Student: The target is a DUF1850 domain-containing protein from Neisseria sp. 3986, possibly just one domain of it, and the binder is a 78-residue minibinder.

Target: MLRPLPRIEIRTADTVCLWPRGSIGLKWRHSVEKQDWQEIWRREGRLLRLDAVYVQTFGAGVPADGVPAPAPEGYVGMAAERVQPQIEWVVSRNMRGVLFSDGLEWPVYRHLPDYTAVNIAVSLQPAVRQFFKKECV

Starting design: NFLKRFLKLRKKVKKYFKKQLKELAKKKGKKIDEKKLEEELDIVGDFLGAFMRRGGSAESYINYARKNYPKLYELVKQ

Folding the sequences together gives this model.
């Protein structure tokens, strides 16, 4: 009997696909200030854990209560202790949102209308059925 | 529904900062470039989503953005 496999699944108005990694990065850019913002999330069972937040400067959307953490050069890093079943993201060309992992990028803002929803969650996939679902990249 | 709640609260955030900046510009005797103002209001409104997806409220976001979004206030320093 094959055990169900938890997978990161991305759902938009037009598509449902499997993320090919066990972790997912969300990055976006303030187009005028050219400030990069990154969140790194990891699948943990059926939930998503926020592993890191990287911000080039403190700005809107940064958690106030983060514990300082190592970060890439030019960033402020904060350790985070958030676990949740899903991430809801709203597309905006002002934010230039990109979903990423090592060697993978999906610039969702280039392909979806502004102010549409992108849902990131964990689904259980029977091992045999994962061959039939589309991968996002 | 998250998207509907986001769009409603985004409008409130933009209205709050628009009022604040226009009052500040009047106090300083300055004119605001309306095109640049609307561009920055859209950006500050769009960042609300980052707060909301992590459980934050529009009010907590407004308080945070007042302190941490200095670019918005540069519209009235010229």
């Amino acid at each position: 009997m094959l055990r169900p496999l938890p997978r990161i699944e991305i759902r938009t108005a037009d598509t449902v696909c499997l993320w090919p990694r066990g972790s997912i990065g969300l990055k976006w850019r303030h187009s005028v200030e050219k400030q990069d913002w990154q969140e790194i999330w990891r699948r943990e069972g059926r939930l998503l854990r926020l592993d890191a937040v990287y911000v080039q400067t403190f700005g809107a959307g940064v958690p106030a209560d983060g514990v300082p953490a190592p970060a890439p050069e030019g960033y402020v890093g904060m350790a985070a202790e958030r676990v949740q079943p899903q991430i809801e993201w709203v597309v905006s060309r002002n934010m230039r949102g990109v979903l990423f992992s090592d060697g993978l990028e999906w610039p969702v803002y280039r392909h979806l209308p502004d102010y549409t929803a992108v849902n990131i969650a964990v689904s259980l996939q029977p091992a045999v059925r994962q061959f039939f679902k589309k991968e996002c990249v | 529904n998250f998207l509907k709640r986001f769009l409603k609260l985004r409008k409130k955030v933009k209205k709050y900062f628009k009022k604040q900046l226009k009052e500040l510009a009047k106090k300083k005797g300055k004119k605001i470039d309306e095109k640049k103002l609307e561009e920055e209001l859209d950006i500050v409104g769009d960042f609300l989503g980052a707060f909301m997806r992590r459980g934050g409220s529009a009010e907590s976001y407004i308080n945070y953005a007042r302190k941490n979004y200095p670019k918005l206030y540069e519209l009235v320093k010229q």

How does the binder sit?

Tutor: Its first helix lies against target V90 and Y115. The second runs past target W28, H30 and M95 and reaches E39 and R82, while a later loop meets target H30 and E33. All structures and binding effects here are computed, not measured. Each mutant is compared with the template, meaning the best design so far.

Student: Binder F47 rests against target W28, H30, W37 and M95, while Y61 has no steady contact. What does F47→D + Y61→Q do?

Tutor: Predicted affinity falls sharply, and the mutant cannot be placed reliably. Losing an aromatic ring could cost packing at the interface or within the binder, but either replacement might be responsible.

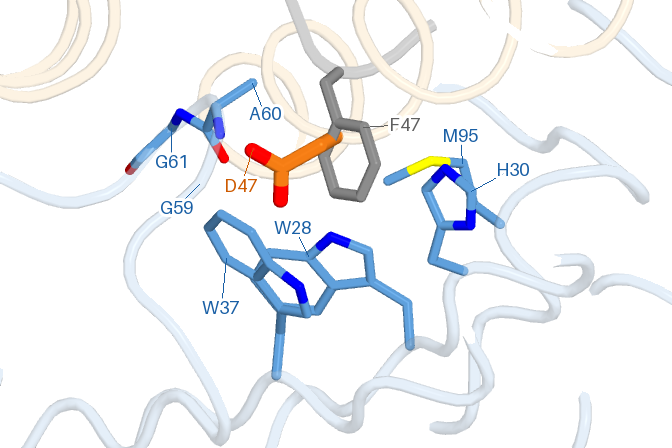
F47→D overlaid on the earlier pose near target W28, H30, W37 and M95, with the old side chain gray, the new one orange and target residues blue. Here and below, any dashes link polar atoms that lie close in one sampled model; a bond that most other predictions lack is treated as absent in the text.

Student: And F47→D + L72→I, where binder L72 has no steady contact?

Tutor: This is predicted to be helpful and becomes the template. The pose shifts, and D47 hydrogen-bonds to the backbone of target S31 and V32, as a carboxylate can with exposed loop amides. I72 makes no steady contact. So aspartate can work here, which casts suspicion on Y61→Q in the previous mutant.

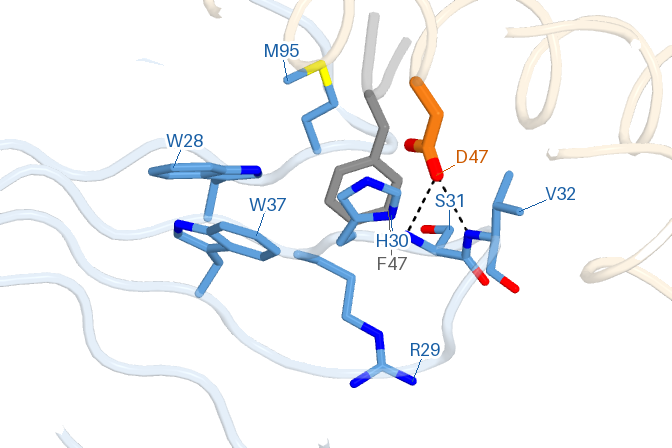
F47→D near target W28, H30, S31 and V32.

Student: Binder I43 grazes target S31 and N94, A50 touches target W28, and A65 grazes target V32. What about I43→K + A50→P + A65→K?

Tutor: It is predicted to be harmless but no real gain, so the template stays. K43 forms a backbone hydrogen bond with target S31, P50 reaches target M95 as well as W28, and K65 only brushes the target. Gains and losses elsewhere may cancel.

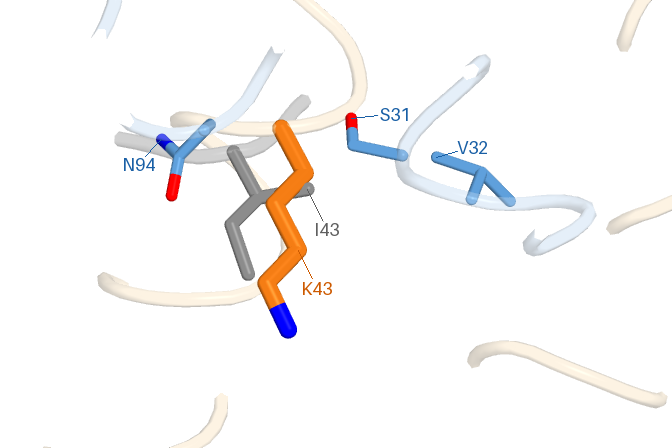
I43→K beside target S31, V32 and N94.

Student: What about I32→L + I43→K + A50→P? Binder I32 has no steady contact.

Tutor: Predicted affinity rises, and all three replacements carry forward. K43 lies against target S31 and N94, despite the like charge of target K34 nearby, and P50 again spans target W28 and M95. L32 makes no steady contact. The difference from the previous mutant lies in adding I32→L or omitting A65→K.

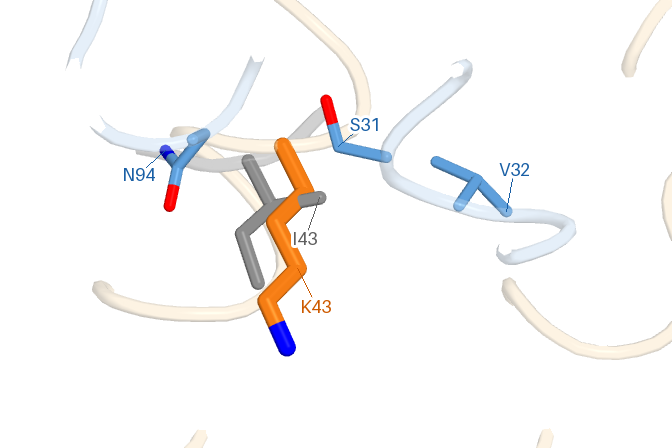
I43→K with target S31, V32 and N94.

Student: Binder P50 touches target W28 and M95. R53 and R54 both form salt bridges with target E39 and backbone hydrogen bonds with target R82. How does P50→I + R53→Y + R54→Q fare?

Tutor: It is strongly disfavored by the calculation. Y53 lies against target L26, W28, I87 and W89 and hydrogen-bonds to E39, while I50 adds target H30 and Q54 keeps only target W37. The salt bridges are gone, and the extra packing apparently cannot compensate.

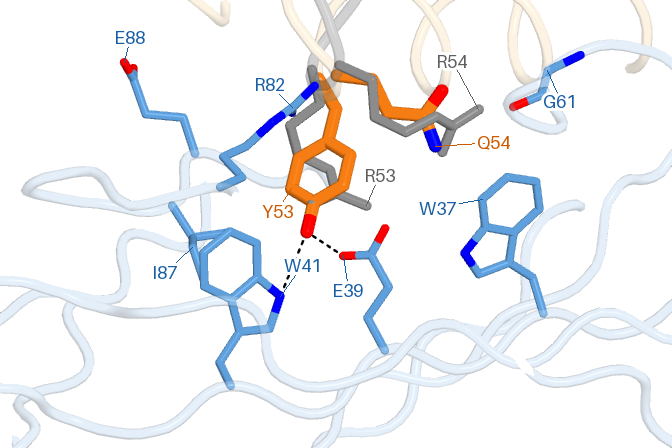
R53→Y + R54→Q near target W37, E39, R82 and I87.

Student: Binder D47 now hydrogen-bonds to target H30, S31 and V32. What happens with D47→Y + P50→I, again replacing the proline beside target W28 and M95?

Tutor: Predicted affinity falls. I50 keeps the proline's contacts, but Y47 rests on target H30 and M95 without the hydrogen bonds. Their loss is the likelier cause, though it is not isolated.

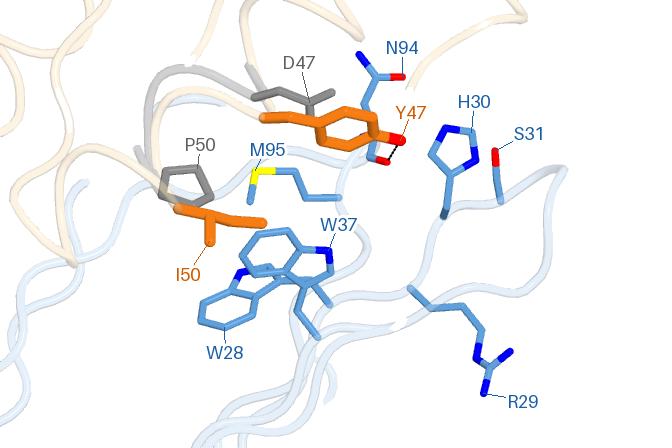
D47→Y + P50→I near target W28, H30, S31 and M95.

Student: Binder K43 touches target S31 and N94, near K34. What if it changes along with those same two positions, in K43→E + D47→L + P50→A?

Tutor: That is predicted to be very harmful, with no dependable binding arrangement. Glutamate might seem a good match for target K34, but leucine cannot make the aspartate's side-chain hydrogen bonds, which may matter more.

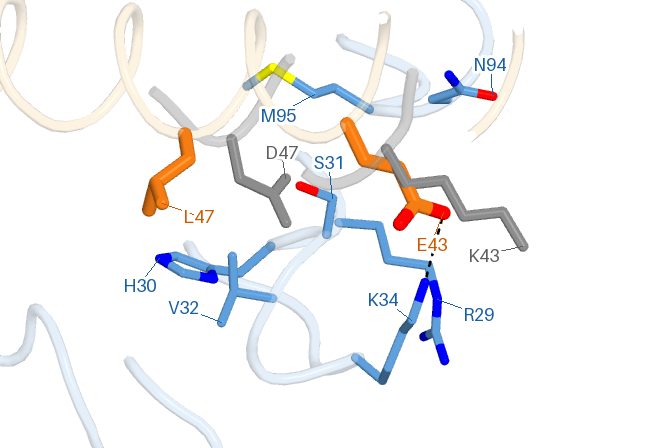
K43→E + D47→L near target H30, S31, V32 and K34.

Student: Take R53→Q + R54→D, replacing the binder arginines that pair with target E39.

Tutor: Predicted affinity falls a long way. Q53 hydrogen-bonds to the backbone of target E88, and D54 forms a salt bridge with target R82. Neither pairs with E39, so the new salt bridge seems a poor substitute.

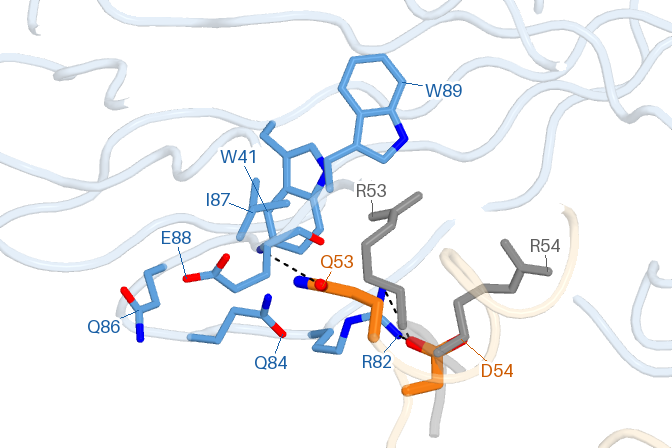
R53→Q + R54→D near target R82, I87 and E88.

Student: Binder V44 touches target V32, and K71 makes hydrogen bonds involving the backbone with target E33. What does V44→I + K71→L give?

Tutor: The calculation strongly disfavors it and finds no reliable placement. Isoleucine may crowd the target loop, or leucine may suit acidic E33 less well than lysine does.

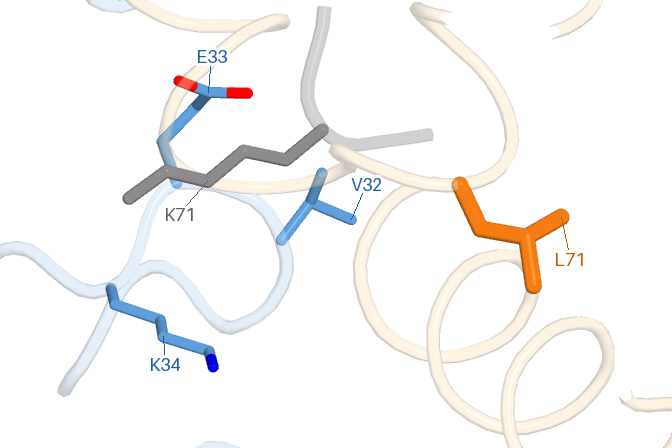
K71→L overlaid on the earlier pose beside target V32, E33 and K34.

Student: How about L7→W + V44→I + D46→N? Binder L7 touches target Y115, V44 touches target V32, and D46 hydrogen-bonds to target S92, N94 and Y115.

Tutor: It is predicted to be very harmful, and its position on the target is uncertain. Asparagine removes the charge and turns an acceptor into a donor, which could disrupt that network. The bulky tryptophan is also suspect, as is V44→I, shared with the previous mutant.

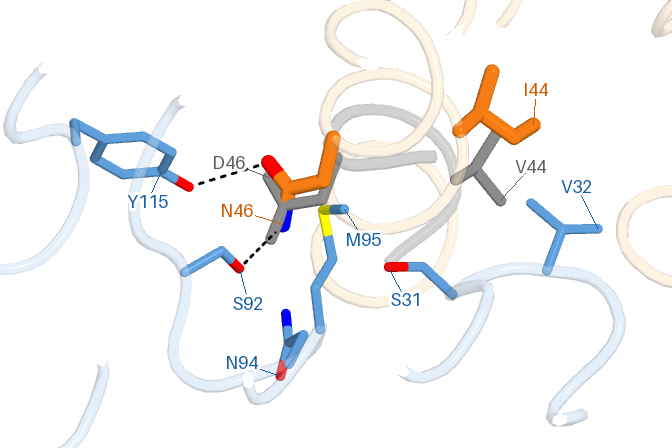
V44→I + D46→N near target V32, S92, N94 and Y115.

Student: Binder D47 bonds to the target's H30 to V32 stretch, and Y69 hydrogen-bonds to target H30 and touches E33. What of D47→N + Y69→K?

Tutor: Predicted affinity falls steeply, and no trustworthy pose emerges. Both replacements alter partners of target H30. Asparagine matches aspartate in size, so the charge may matter, but losing the tyrosine could equally explain it.

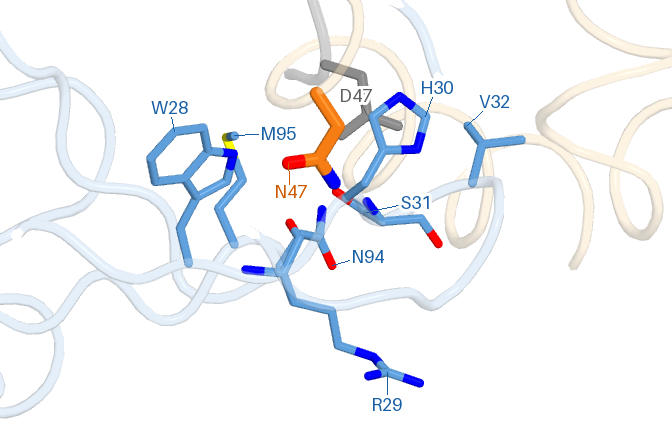
D47→N overlaid on the earlier pose near target H30, S31 and V32.

Student: Neither binder Q20 nor E40 has a steady target contact. What comes of Q20→E + E40→F?

Tutor: The pair is favored by the calculation and joins the template. F40 just brushes target V32, E20 makes no steady contact, and binder R54 loses its backbone hydrogen bond with target R82. These contacts do not explain the gain.

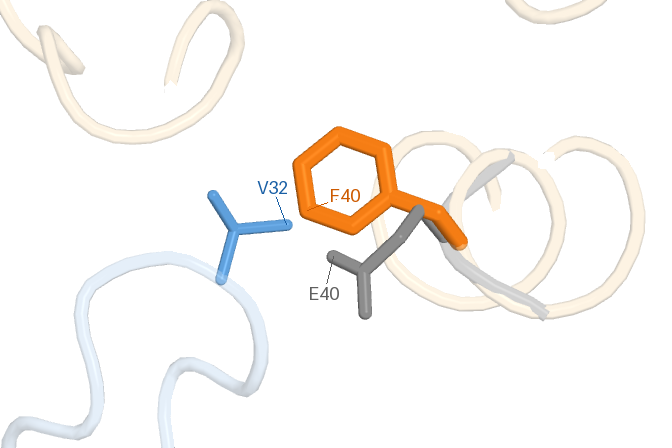
E40→F beside target V32.

Student: Binder R53 pairs with target E39, K71 bonds to target E33, and I72 grazes target V32 and E33. What about R53→T + K71→E + I72→E?

Tutor: This is predicted to be very harmful. T53 hydrogen-bonds to the backbone of target E88 and touches W89, but the salt bridge is lost. Neither glutamate holds a contact, plausibly because target E33 repels them.

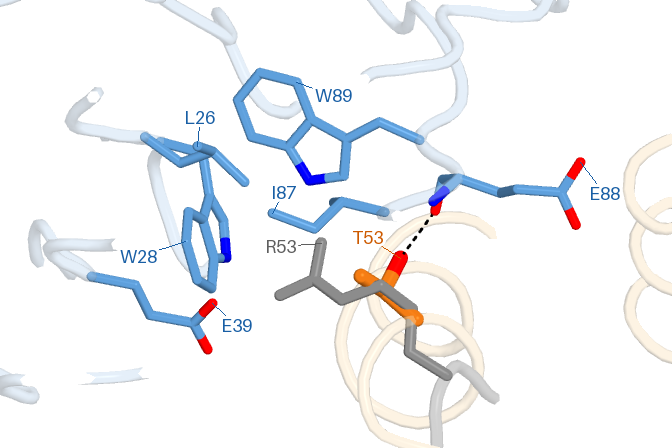
R53→T near target W28, E39, E88 and W89.

Student: Binder Y64, A65 and K77 make no steady target contacts in the template. And Y64→E + A65→K + K77→D?

Tutor: Predicted affinity falls. K65 gains a salt bridge with target E33, while E64 and D77 make no steady contact. However, binder D47 ends up near the like charge of E33, and both D47 and Y69 lose contacts with target H30. That disturbance may outweigh the new pairing.

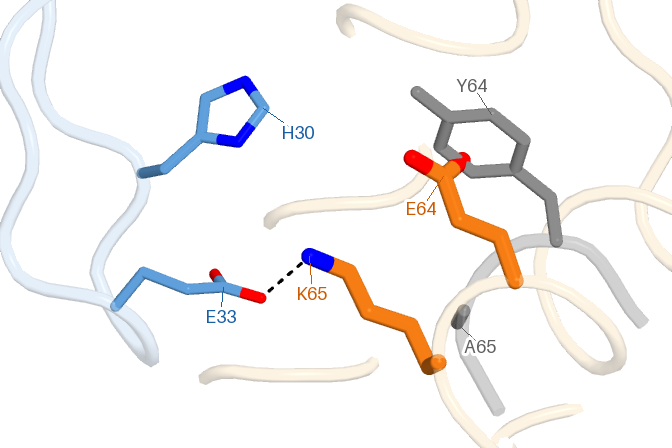
Y64→E + A65→K near target H30 and E33.

Student: What does G49→S + L75→P do? Neither binder residue steadily touches the target.

Tutor: It is strongly disfavored by the calculation. S49 grazes target M95, P75 makes no steady contact, and binder L3 and F6 lose their hold on target Y115. A side chain added at 49 or a backbone constrained by proline may alter how the helices sit.

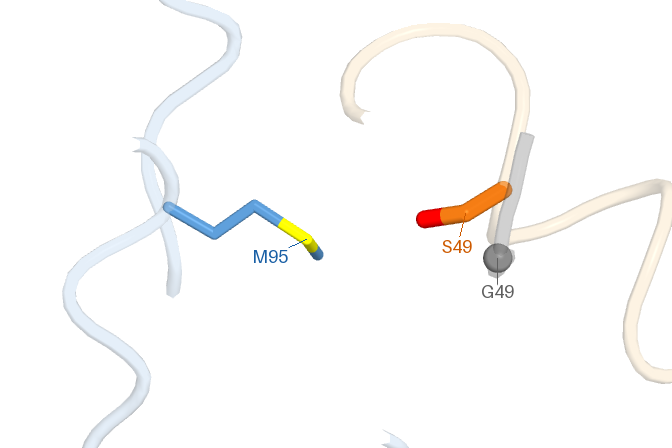
G49→S beside target M95.

Student: Binder K43 touches target S31 and N94, and R53 meets target E39 and E88. How does K43→S + R53→W turn out?

Tutor: There is a large fall in predicted affinity. S43 keeps the backbone hydrogen bond with target S31 but loses N94, and W53 touches only target I87. Again, an aromatic ring seems unable to stand in for the charge facing E39.

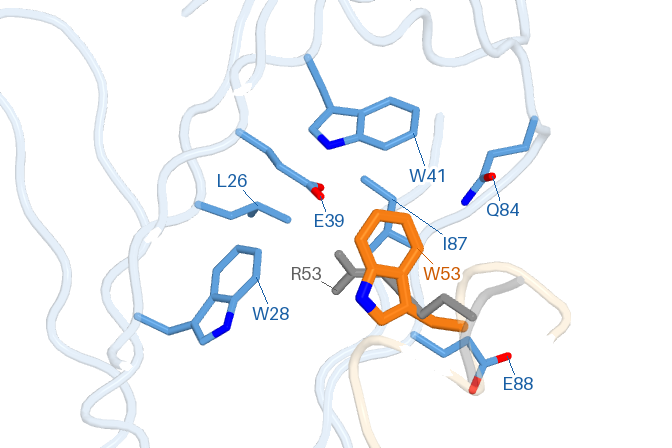
R53→W near target W28, E39, I87 and E88.

Student: Binder R10 hydrogen-bonds to target Y115, D47 to the target's H30 to V32 stretch, and R53 pairs with target E39. What about R10→A + D47→P + R53→F?

Tutor: It is predicted to be very harmful, with no convincing placement. Each replacement removes a polar anchor, and proline may also distort the helix, so the blame cannot be divided.

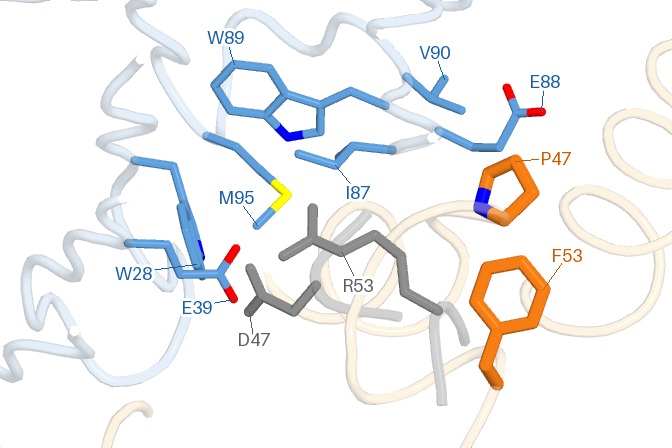
D47→P + R53→F overlaid on the earlier pose near target W28, E39 and M95.

Student: Binder L3 touches target V90, Y115 and A117, and I72 grazes target V32 and E33. What happens with L3→I + I72→E?

Tutor: Predicted affinity falls. I3 keeps target V90 and Y115 and trades A117 for T116. E72 only brushes target V32, and neighboring binder K71 loses much of its contact with target E33. Added negative charge may unsettle that pairing, though isoleucine could contribute.

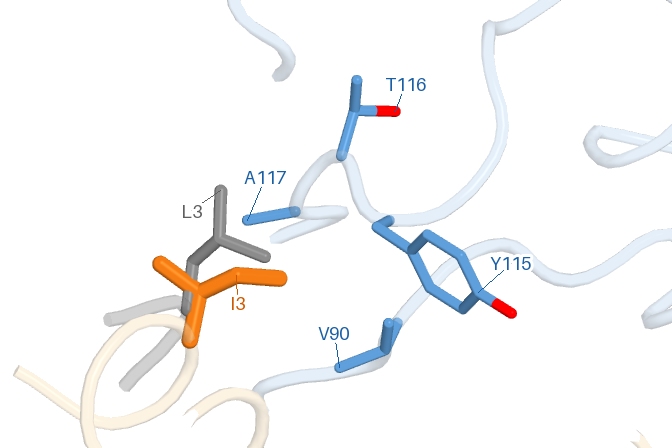
L3→I near target V90, Y115, T116 and A117.

Student: Which design is best overall?

Tutor: The template carrying Q20→E + I32→L + E40→F + I43→K + F47→D + A50→P + L72→I. Its predicted affinity is far above the start's, and its interface is modelled with confidence.

Final design: NFLKRFLKLRKKVKKYFKKELKELAKKKGKKLDEKKLEEFLDKVGDDLGPFMRRGGSAESYINYARKNYPKIYELVKQ

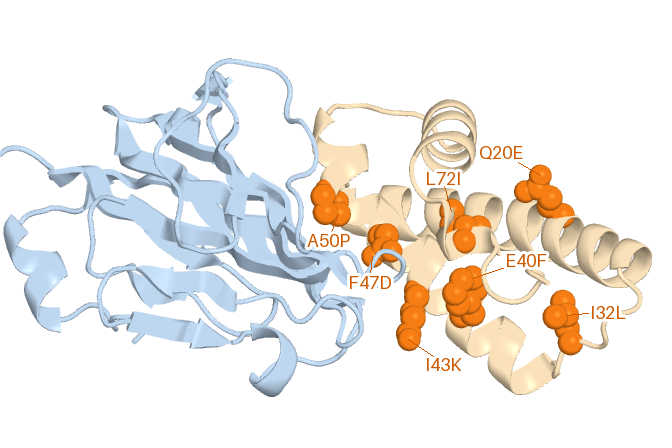
The final complex, with the target pale blue, the binder pale orange and side chains that differ from the start as orange spheres.

Student: So what does this target want from a binder?

Tutor: The predictions favor a hydrophobic patch backed by polar anchors, though every mutant combines replacements, so individual roles are inferred. Binder F2, L3, F6 and L7 cover the surface around target V90 and Y115, with R10 hydrogen-bonding to Y115. The second helix wants short acidic side chains at 46, for target S92, N94 and Y115, and at 47, for target H30, S31 and V32. Compact P50 fits against target W28 and M95, K43 and V44 line the target's S31 and V32, and arginine at 53 pairs with target E39. Binder Y69 and K71 hold target H30 and E33.

The calculation disfavors mutants that trade these anchors for neutral or bulky groups, or that put acids at binder 71 or 72, near target E33. Extra packing or a new salt bridge brings no predicted gain in the mutants that give up existing anchors, and even positions without target contacts need care.